# Side-chain chemistry at a minibinder interface with a DUF1330 protein

The site considered here, on a DUF1330 domain-containing protein from Pseudomonadota, posed a mixed chemical problem. A β-strand presented backbone groups for hydrogen bonding, nonpolar side chains lay between that strand and a helix, and charged residues lined the margins. A partner covering such a surface has to bury its hydrocarbon while compensating the polar groups that lose contact with water. A 66-residue minibinder was varied against this site, with each trial built on the running best and compared with it. All structures and binding effects described here were computed, and none was measured.

Target sequence: MGTTEYSREALEAVAETLAEEGPVYMINMVRYRAEADYGEERDLPACSGREAYFERYAPAFAKVAQGEDYSVFFVGNVRGMLASENGESWDDVVIVRYSAFSALRRILESEAYKSEAAPHRGAALADWRFIATTSPFTAG

Starting binder sequence: MRRLERGDMTAEIERDGLAAYVVVRARRDGRVRRERFLIGNDDYPPDQARSLLSFFISIVEGNLER

Modelled complex:
């Protein structure tokens, strides 16, 4: 069982480190469940984890995030792991640029994200890495 | 599959030289808006291509609403 939730303690630490800095590029490494798993709390048509991620999570995220300045920077299909831990595997890399880390934080901490988007992410992903980066070319 | 239509929006996988993109075109209020998103490859299996194209339509739909 992988990691599908971010750490609130890490979020606070990163927010403190990146306070008042410019754009943040969030790197998502994701591995999908074969079938999306909503448990017993949602009565939705069956679909793959990949379908839930791109066709349910993404629309919910876009709606919640429409007040914030973000853009999808890159989406790529993982074709191989040339250096990795034993058994480590990923399906896609999704990179999203936010104008500031605070923009991401407002989305993640909003009740709308927690209720409308987060359940789809949890149903879709078997594993997840959520990595905050900044670019040396834009950090003055 | 290299193209998906949803409402007044169309998403297509296109190649420009060595780079691959999803290009979303939207018709809203008499205007045509075009957005382009870099992707890692253009040879997705059909079900993955459909999900990818749907994803970018949803992203652009959200952008137009803000």
């Amino acid at each position: 069982m992988g990691t599908t939730e971010y750490s609130r303690e890490a979020l606070e630490a990163v927010a403190e480190t990146l306070a008042e800095e410019g754009p943040v590029y969030m790197i998502n490494m994701v591995r999908y469940r074969a079938e999306a798993d909503y448990g017993e709390e949602r009565d939705l048509p069956a679909c793959s984890g990949r379908e839930a991620y791109f066709e349910r999570y993404a629309p919910a995220f876009a709606k919640v995030a429409q007040g914030e300045d973000y853009s999808v920077f890159f989406v790529g299909n993982v074709r191989g792991m040339l250096a990795s831990e034993n058994g480590e595997s990923w399906d896609d890399v999704v990179i999203v640029r936010y104008s500031a880390f605070s923009a991401l934080r407002r989305i993640l901490e909003s009740e709308a994200y927690k209720s409308e988007a987060a359940p789809h992410r949890g149903a879709a992903l078997a594993d997840w890495r959520f990595i905050a980066t900044t670019s040396p070319f834009t950090a003055g | 599959m290299r193209r998906l239509e949803r409402g007044d929006m169309t998403a297509e996988i296109e190649r420009d030289g060595l780079a691959a993109y999803v290009v979303v075109r939207a018709r809203r209020d008499g205007r045509v808006r075009r957005e382009r998103f870099l992707i890692g490859n253009d040879d997705y299996p059909p079900d993955q291509a459909r999900s990818l194209l749907s994803f970018f339509i949803s992203i652009v739909e959200g952008n137009l609403e803000r």

In the starting model, binder L38 and G40 formed backbone hydrogen bonds with target V75. The binder's helix laid L52, F55, F56 and I59 across the nonpolar surface, while binder R50 and S51 engaged the acidic side of the target's helix.

## The strand edge and flanking loops

Trial 1 introduced F37E + D43P. Binder F37, on the fourth strand, had only grazed target V72, and D43, in the following loop, had formed a salt bridge with target R79. The binder with this pair was predicted to underperform the running best by a wide margin. It could not be placed reliably on the target, so its contacts were unknown. A carboxylate near nonpolar surface or a proline restricting the loop could each have been responsible.

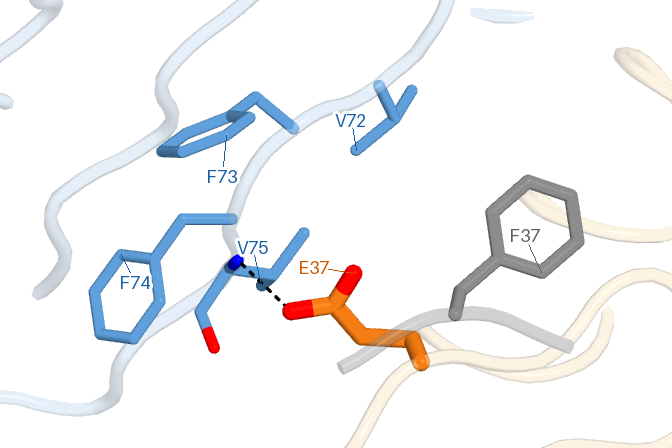
Close-up of F37E, with the old side chain in gray, the new one in orange, and target V72, F73, F74 and V75 in blue. Dashes in these pictures mark polar contacts in a single prediction; the text follows the consensus of the predictions, so the two can differ.

Trial 2 combined I39Y + R66Y. Binder I39, just past the strand, had lightly touched target F74 and V75. The terminal R66 had rested against target Q66 and hydrogen bonded to the backbone of target E68 and Y70. For this pair, the model expected binding to fall steeply, and it gave no dependable pose. A bulky ring at position 39 may have disturbed the adjacent backbone pairing, although the two substitutions were not separated.

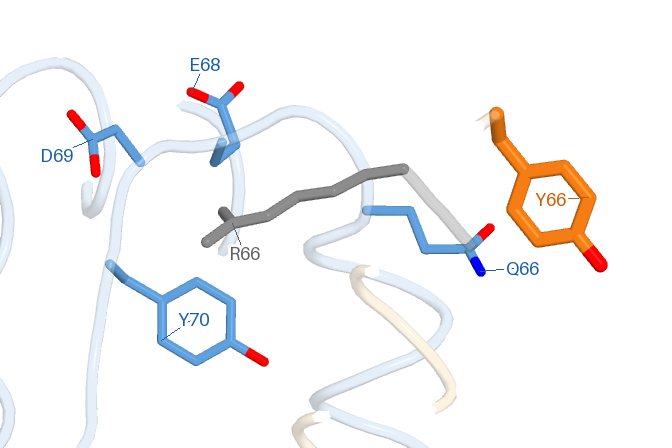
R66Y shown with target Q66, E68, D69 and Y70.

## The helix face and the adjoining backbone pairing

Trial 3 placed F55L + F56K in the binder's helix. F55 had contacted target F54, A58 and V72, and F56 had covered target V72 and V75. The predicted effect on binding was strongly unfavorable, and the arrangement of the complex was uncertain. Removing both rings and adding a charge probably left a poor match for this nonpolar surface.

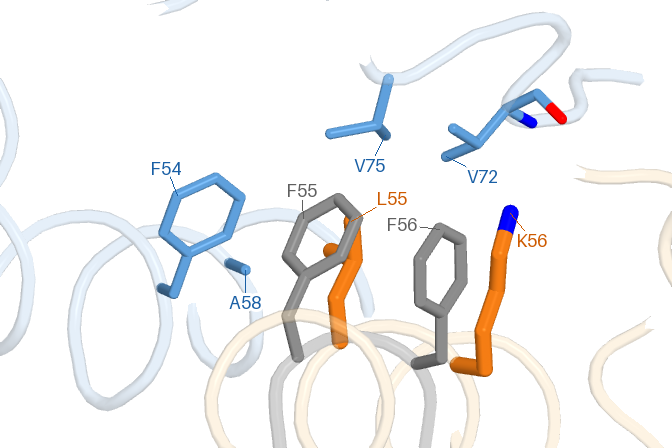
F55L + F56K shown with target F54, A58, V72 and V75.

Trial 4 made the single substitution S51H, at a helical serine that had touched and hydrogen bonded to target E55. With S51H, computed binding came out about equal to that of the running best, and serine was retained. The histidine kept the hydrogen bond and lay against target R50, E51 and F54. Hydrogen bonds also appeared from binder S54 to target E55 and from binder R66 to the backbone of target Q66. These additions brought no evident benefit, perhaps because exposed polar groups are already well satisfied by water.

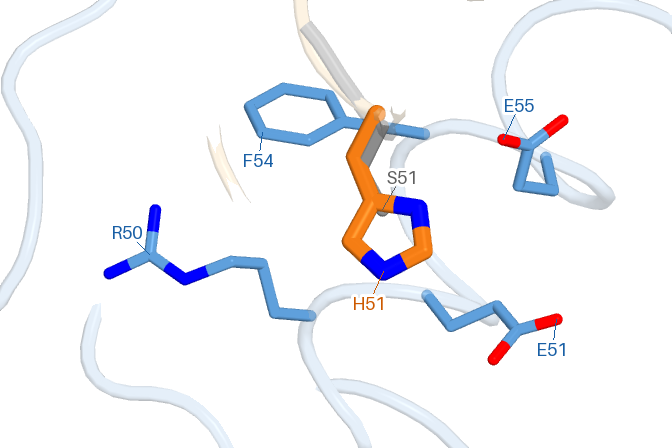
S51H shown with target R50, E51, F54 and E55.

Trial 5 introduced R50M + F55R along the same helix. Binder R50 had formed salt bridges with target E51 and E55, while F55 had sat against target F54, A58 and V72. This binder was predicted to fall far short of the running best, and its placement was unreliable. Methionine could not replace the ion pairs, and arginine would bring charge into a hydrophobic patch, so either might have accounted for the loss.

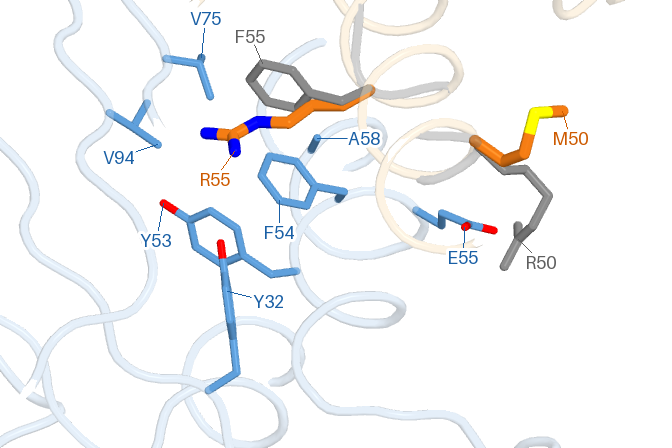
R50M + F55R laid onto the earlier design's pose, with target Y32, Y53, F54, E55, A58, V75 and V94.

Trial 6 paired G40A + N63Q. The binder's loop glycine had hydrogen bonded to the backbone of target V75, and its helical N63 had scarcely reached target Y70. The model expected binding to fall, and no trustworthy structure emerged. Glycine permits conformations and close approaches that alanine does not, so the added methyl may have strained the pairing, though a contribution from N63Q could not be excluded.

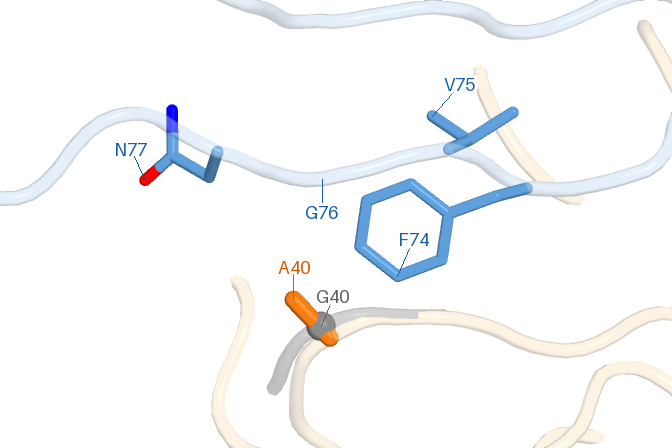
G40A shown with target F74, V75, G76 and N77.

Trial 7 tested F55V alone, replacing the ring that had spanned target F54, A58 and V72. Its computed effect was highly unfavorable. Although no reliable contacts could be assigned, this loss was attributable to a single position. Valine was probably too short to fill the space, and its β-branched side chain is also less suited to a helix.

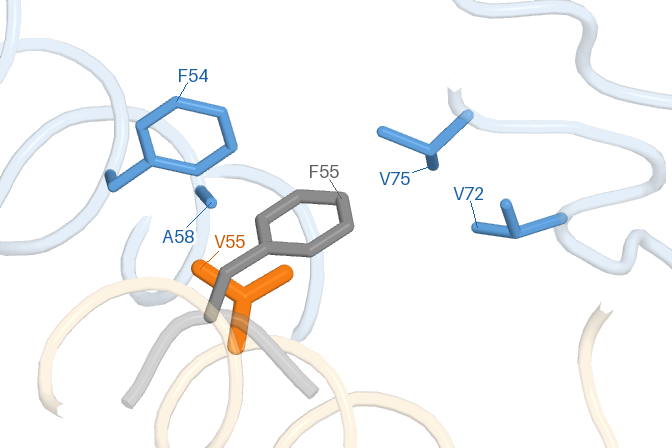
F55V shown with target F54, A58, V72 and V75.

## The loop between strand and helix

Trial 8 applied N41R + Y44W to what was still the starting design. Binder N41 had made marginal contact with target N77 and R79, and Y44 had leaned on target N77. With this pair, predicted binding came out much stronger, and the variant became the running best. R41 lay against target N77 and hydrogen bonded to it, while W44 covered both G76 and N77 of the target.

The broader indole and the longer hydrogen-bond donor plausibly fitted this end of the target strand better, but neither could be credited alone. The predicted gain came even though R41 approached the like charge of target R79 and binder D43 lost its salt bridge to that residue.

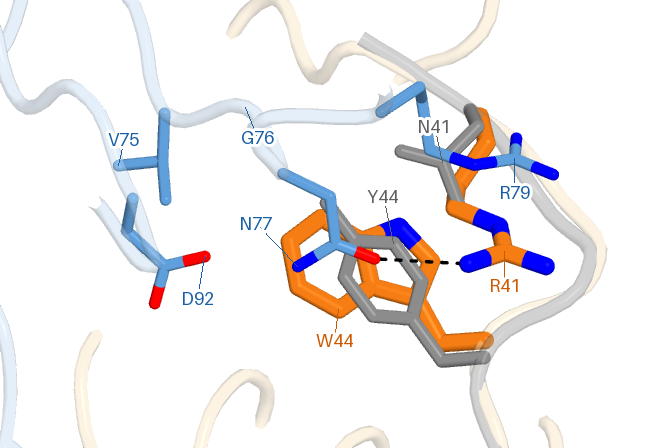
N41R + Y44W shown with target V75, G76, N77, R79 and D92.

Trial 9 made I39V, shortening a binder side chain that had only brushed target F74 and V75. The binder with I39V was predicted to outbind the running best, and the substitution was carried forward. Valine touched the same residues just as lightly, so the contacts did not explain the gain. A compact, β-branched residue may have better accommodated the backbone pairing on either side.

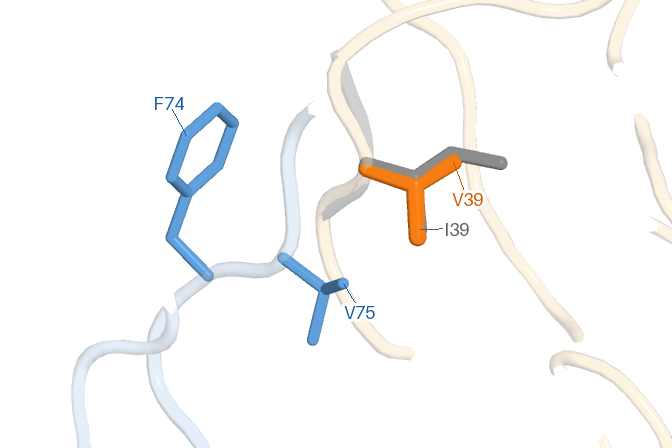
I39V shown with target F74 and V75.

## The helix end and the polar rim

Trial 10 introduced E65L + R66H at the binder's C-terminus. E65 had made slight contact with target Q66, and R66 had packed against it. For this pair, the model expected binding to hold, and neither substitution was kept. L65 remained peripheral, while H66 stayed against target Q66 and hydrogen bonded to the backbone of target G67. The backbone of binder G62 also gained a hydrogen bond to target Q66. Such bonds were presumably worth little near a mobile chain end.

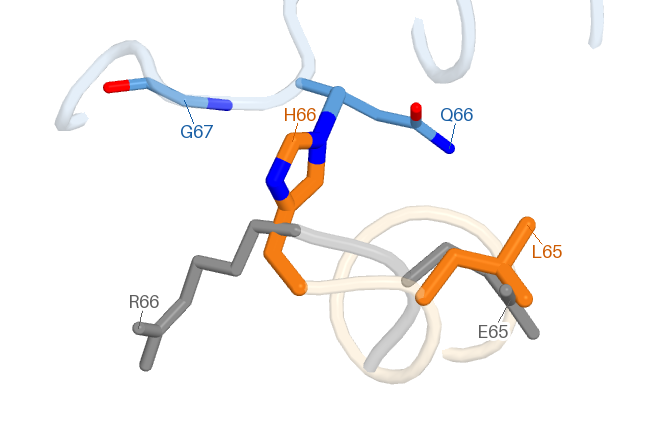
E65L + R66H shown with target Q66 and G67.

Trial 11 combined L38F + S51Q. Binder L38, on the strand, had rested on target F74 and paired with the backbone of target V75. In the running best, S51 had touched target F54 and E55 and hydrogen bonded to the latter. The predicted effect was markedly unfavorable. F38 preserved the strand contacts, but Q51 lay against target R50, E51 and F54 without the bond to E55. Binder W44 also lost a contact with target V75, and Q48 lost a hydrogen bond to target N77. One or both larger side chains may therefore have shifted the binder on its site.

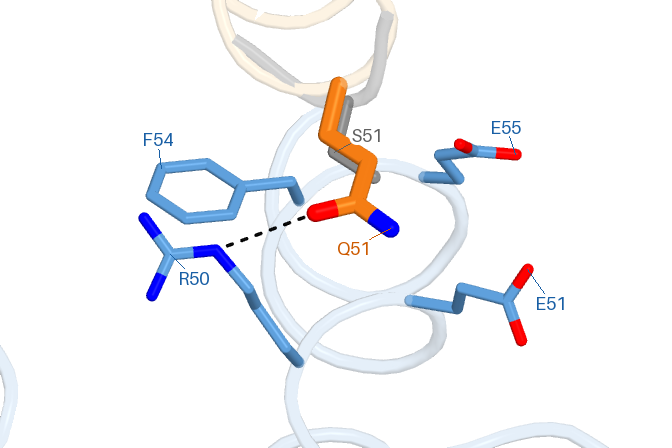
S51Q shown with target R50, E51, F54 and E55.

Trial 12 introduced G62A + R66Q. Binder G62, late in the helix, had only skimmed target A62 and Q66, and R66 had lain against target Q66. With this pair, modelled binding came out stronger, and both substitutions entered the running best. The new alanine packed against target A62 and made a backbone hydrogen bond to target Q66, while the new glutamine maintained the terminal contact. Alanine may have filled a small gap and steadied the helix, although its contribution was not isolated from that of R66Q.

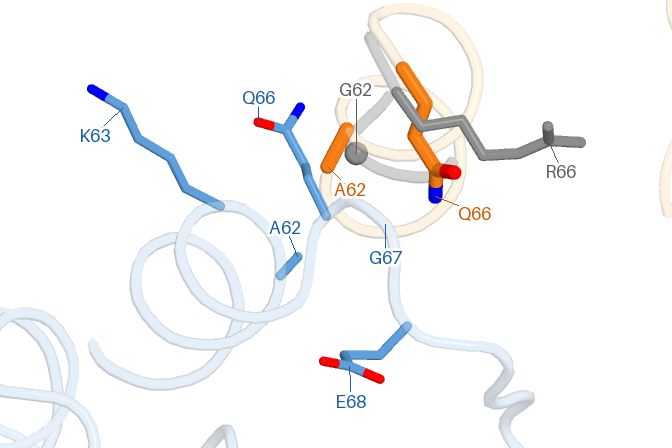
G62A + R66Q shown with target A62, K63, Q66, G67 and E68.

## The nonpolar patch and the neighboring loop

Trial 13 made F55I, again replacing the binder ring that had contacted target F54, A58 and V72. This binder was predicted to underperform the running best substantially. Isoleucine touched target A58 and P59 but no longer reached F54 or V72. Binder R50 lost its salt bridge to target E51 and S58 left target P59, although binder A62 gained packing against target Q66. The pattern suggested that the helix had settled differently around a side chain unable to span the patch.

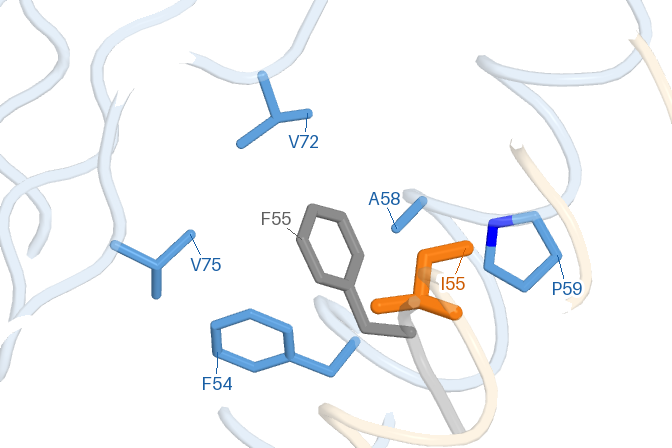
F55I shown with target F54, A58, P59, V72 and V75.

Trial 14 paired R41F + F55Y. Binder R41 had hydrogen bonded to target N77 near target R79, and F55 had held its usual place against target F54, A58 and V72. The model expected binding to drop sharply and left the pose unresolved. Phenylalanine at position 41 removed the like charge but also the side-chain donor, while tyrosine may have buried a hydroxyl without a partner. Either could have been costly.

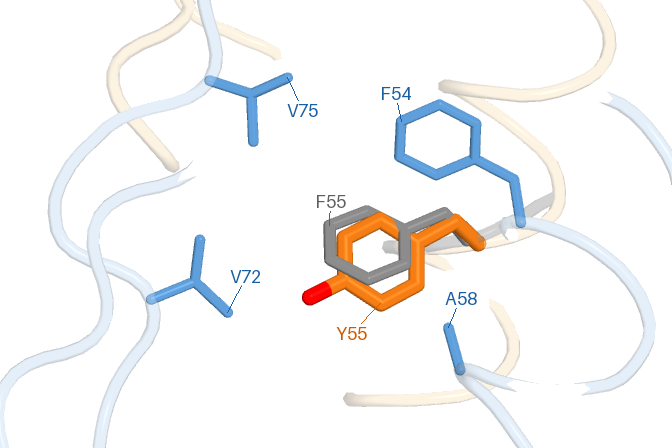
F55Y shown with target F54, A58, V72 and V75.

Trial 15 introduced V39L + G40A in the binder's loop. V39 had been in light contact with target F74 and V75, and G40 had paired with the backbone of target V75. The computed effect was severely unfavorable, with no credible placement of the binder. Both variants containing G40A had thus fared poorly, which was consistent with a need for glycine, though leucine might also have crowded the loop.

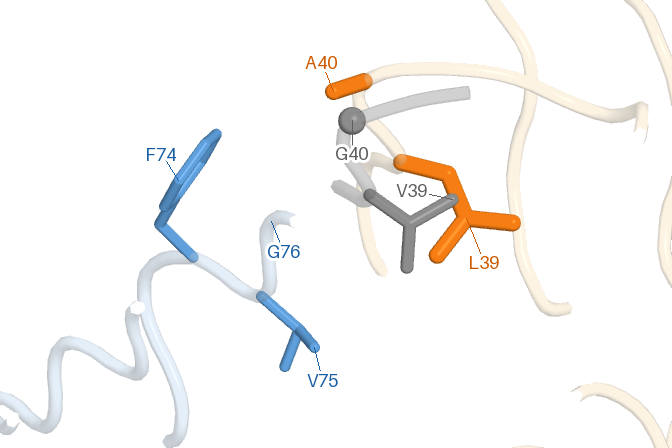
V39L + G40A shown with target F74, V75 and G76.

Trial 16 tested F55W, enlarging the binder ring that had rested on target F54, A58 and V72. With F55W, predicted binding came out much weaker than for the running best. Tryptophan kept those contacts and reached target V75, and binder Q66 gained contact with target G67, but binder F56 lost its packing on V75. The indole appeared to compete with its neighbor, suggesting that size and shape mattered here as well as aromatic character.

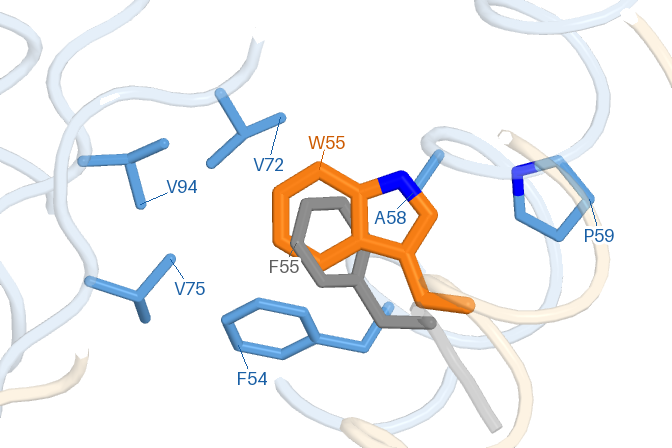
F55W shown with target F54, A58, P59, V72, V75 and V94.

## The interface as a whole

The best design overall came from trial 12 and carried I39V + N41R + Y44W + G62A + R66Q. It was predicted to bind far better than the starting design, and its interface was modelled with confidence.

Final binder sequence: MRRLERGDMTAEIERDGLAAYVVVRARRDGRVRRERFLVGRDDWPPDQARSLLSFFISIVEANLEQ

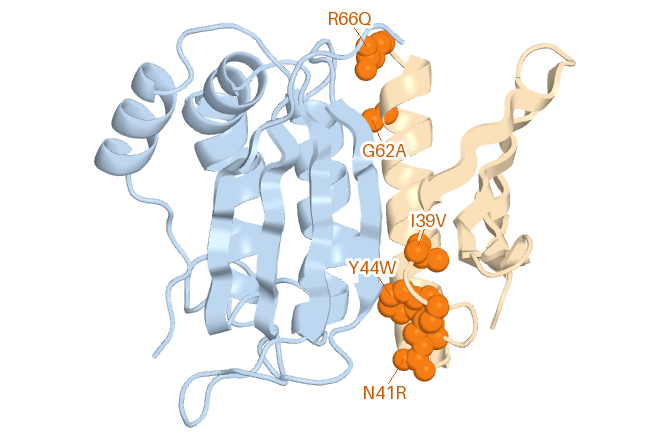
The final complex, with the target in pale blue, the binder in pale orange, and side chains that differ from the start as orange spheres.

The predictions favored a binder that paired with the target strand and laid a closely fitted hydrophobic helix beside it. Binder L38 and G40 supplied the backbone bonds to target V75, with valine preferred between them. Phenylalanine at position 55 bridged target F54, A58 and V72, supported by binder L52, F56 and I59 over the target's valines. Around this core, the favored combinations were arginine at 41 with tryptophan at 44, against target V75 to N77, and alanine at 62 with glutamine at 66, against target A62 and Q66. At the acidic rim, binder R50 paired with target E51, and position 51 accepted serine or histidine, both of which hydrogen bonded to target E55.

The predictions argued most clearly against replacing binder F55, where valine, isoleucine and tryptophan each caused a large loss alone. Less directly, since the evidence came from paired substitutions, they discouraged charge on the nonpolar face, added bulk at positions 38 to 40, and proline at 43. Extra polar contacts at the rim did not by themselves improve predicted binding, and the favored changes were those that extended coverage while leaving the central packing and backbone pairing intact.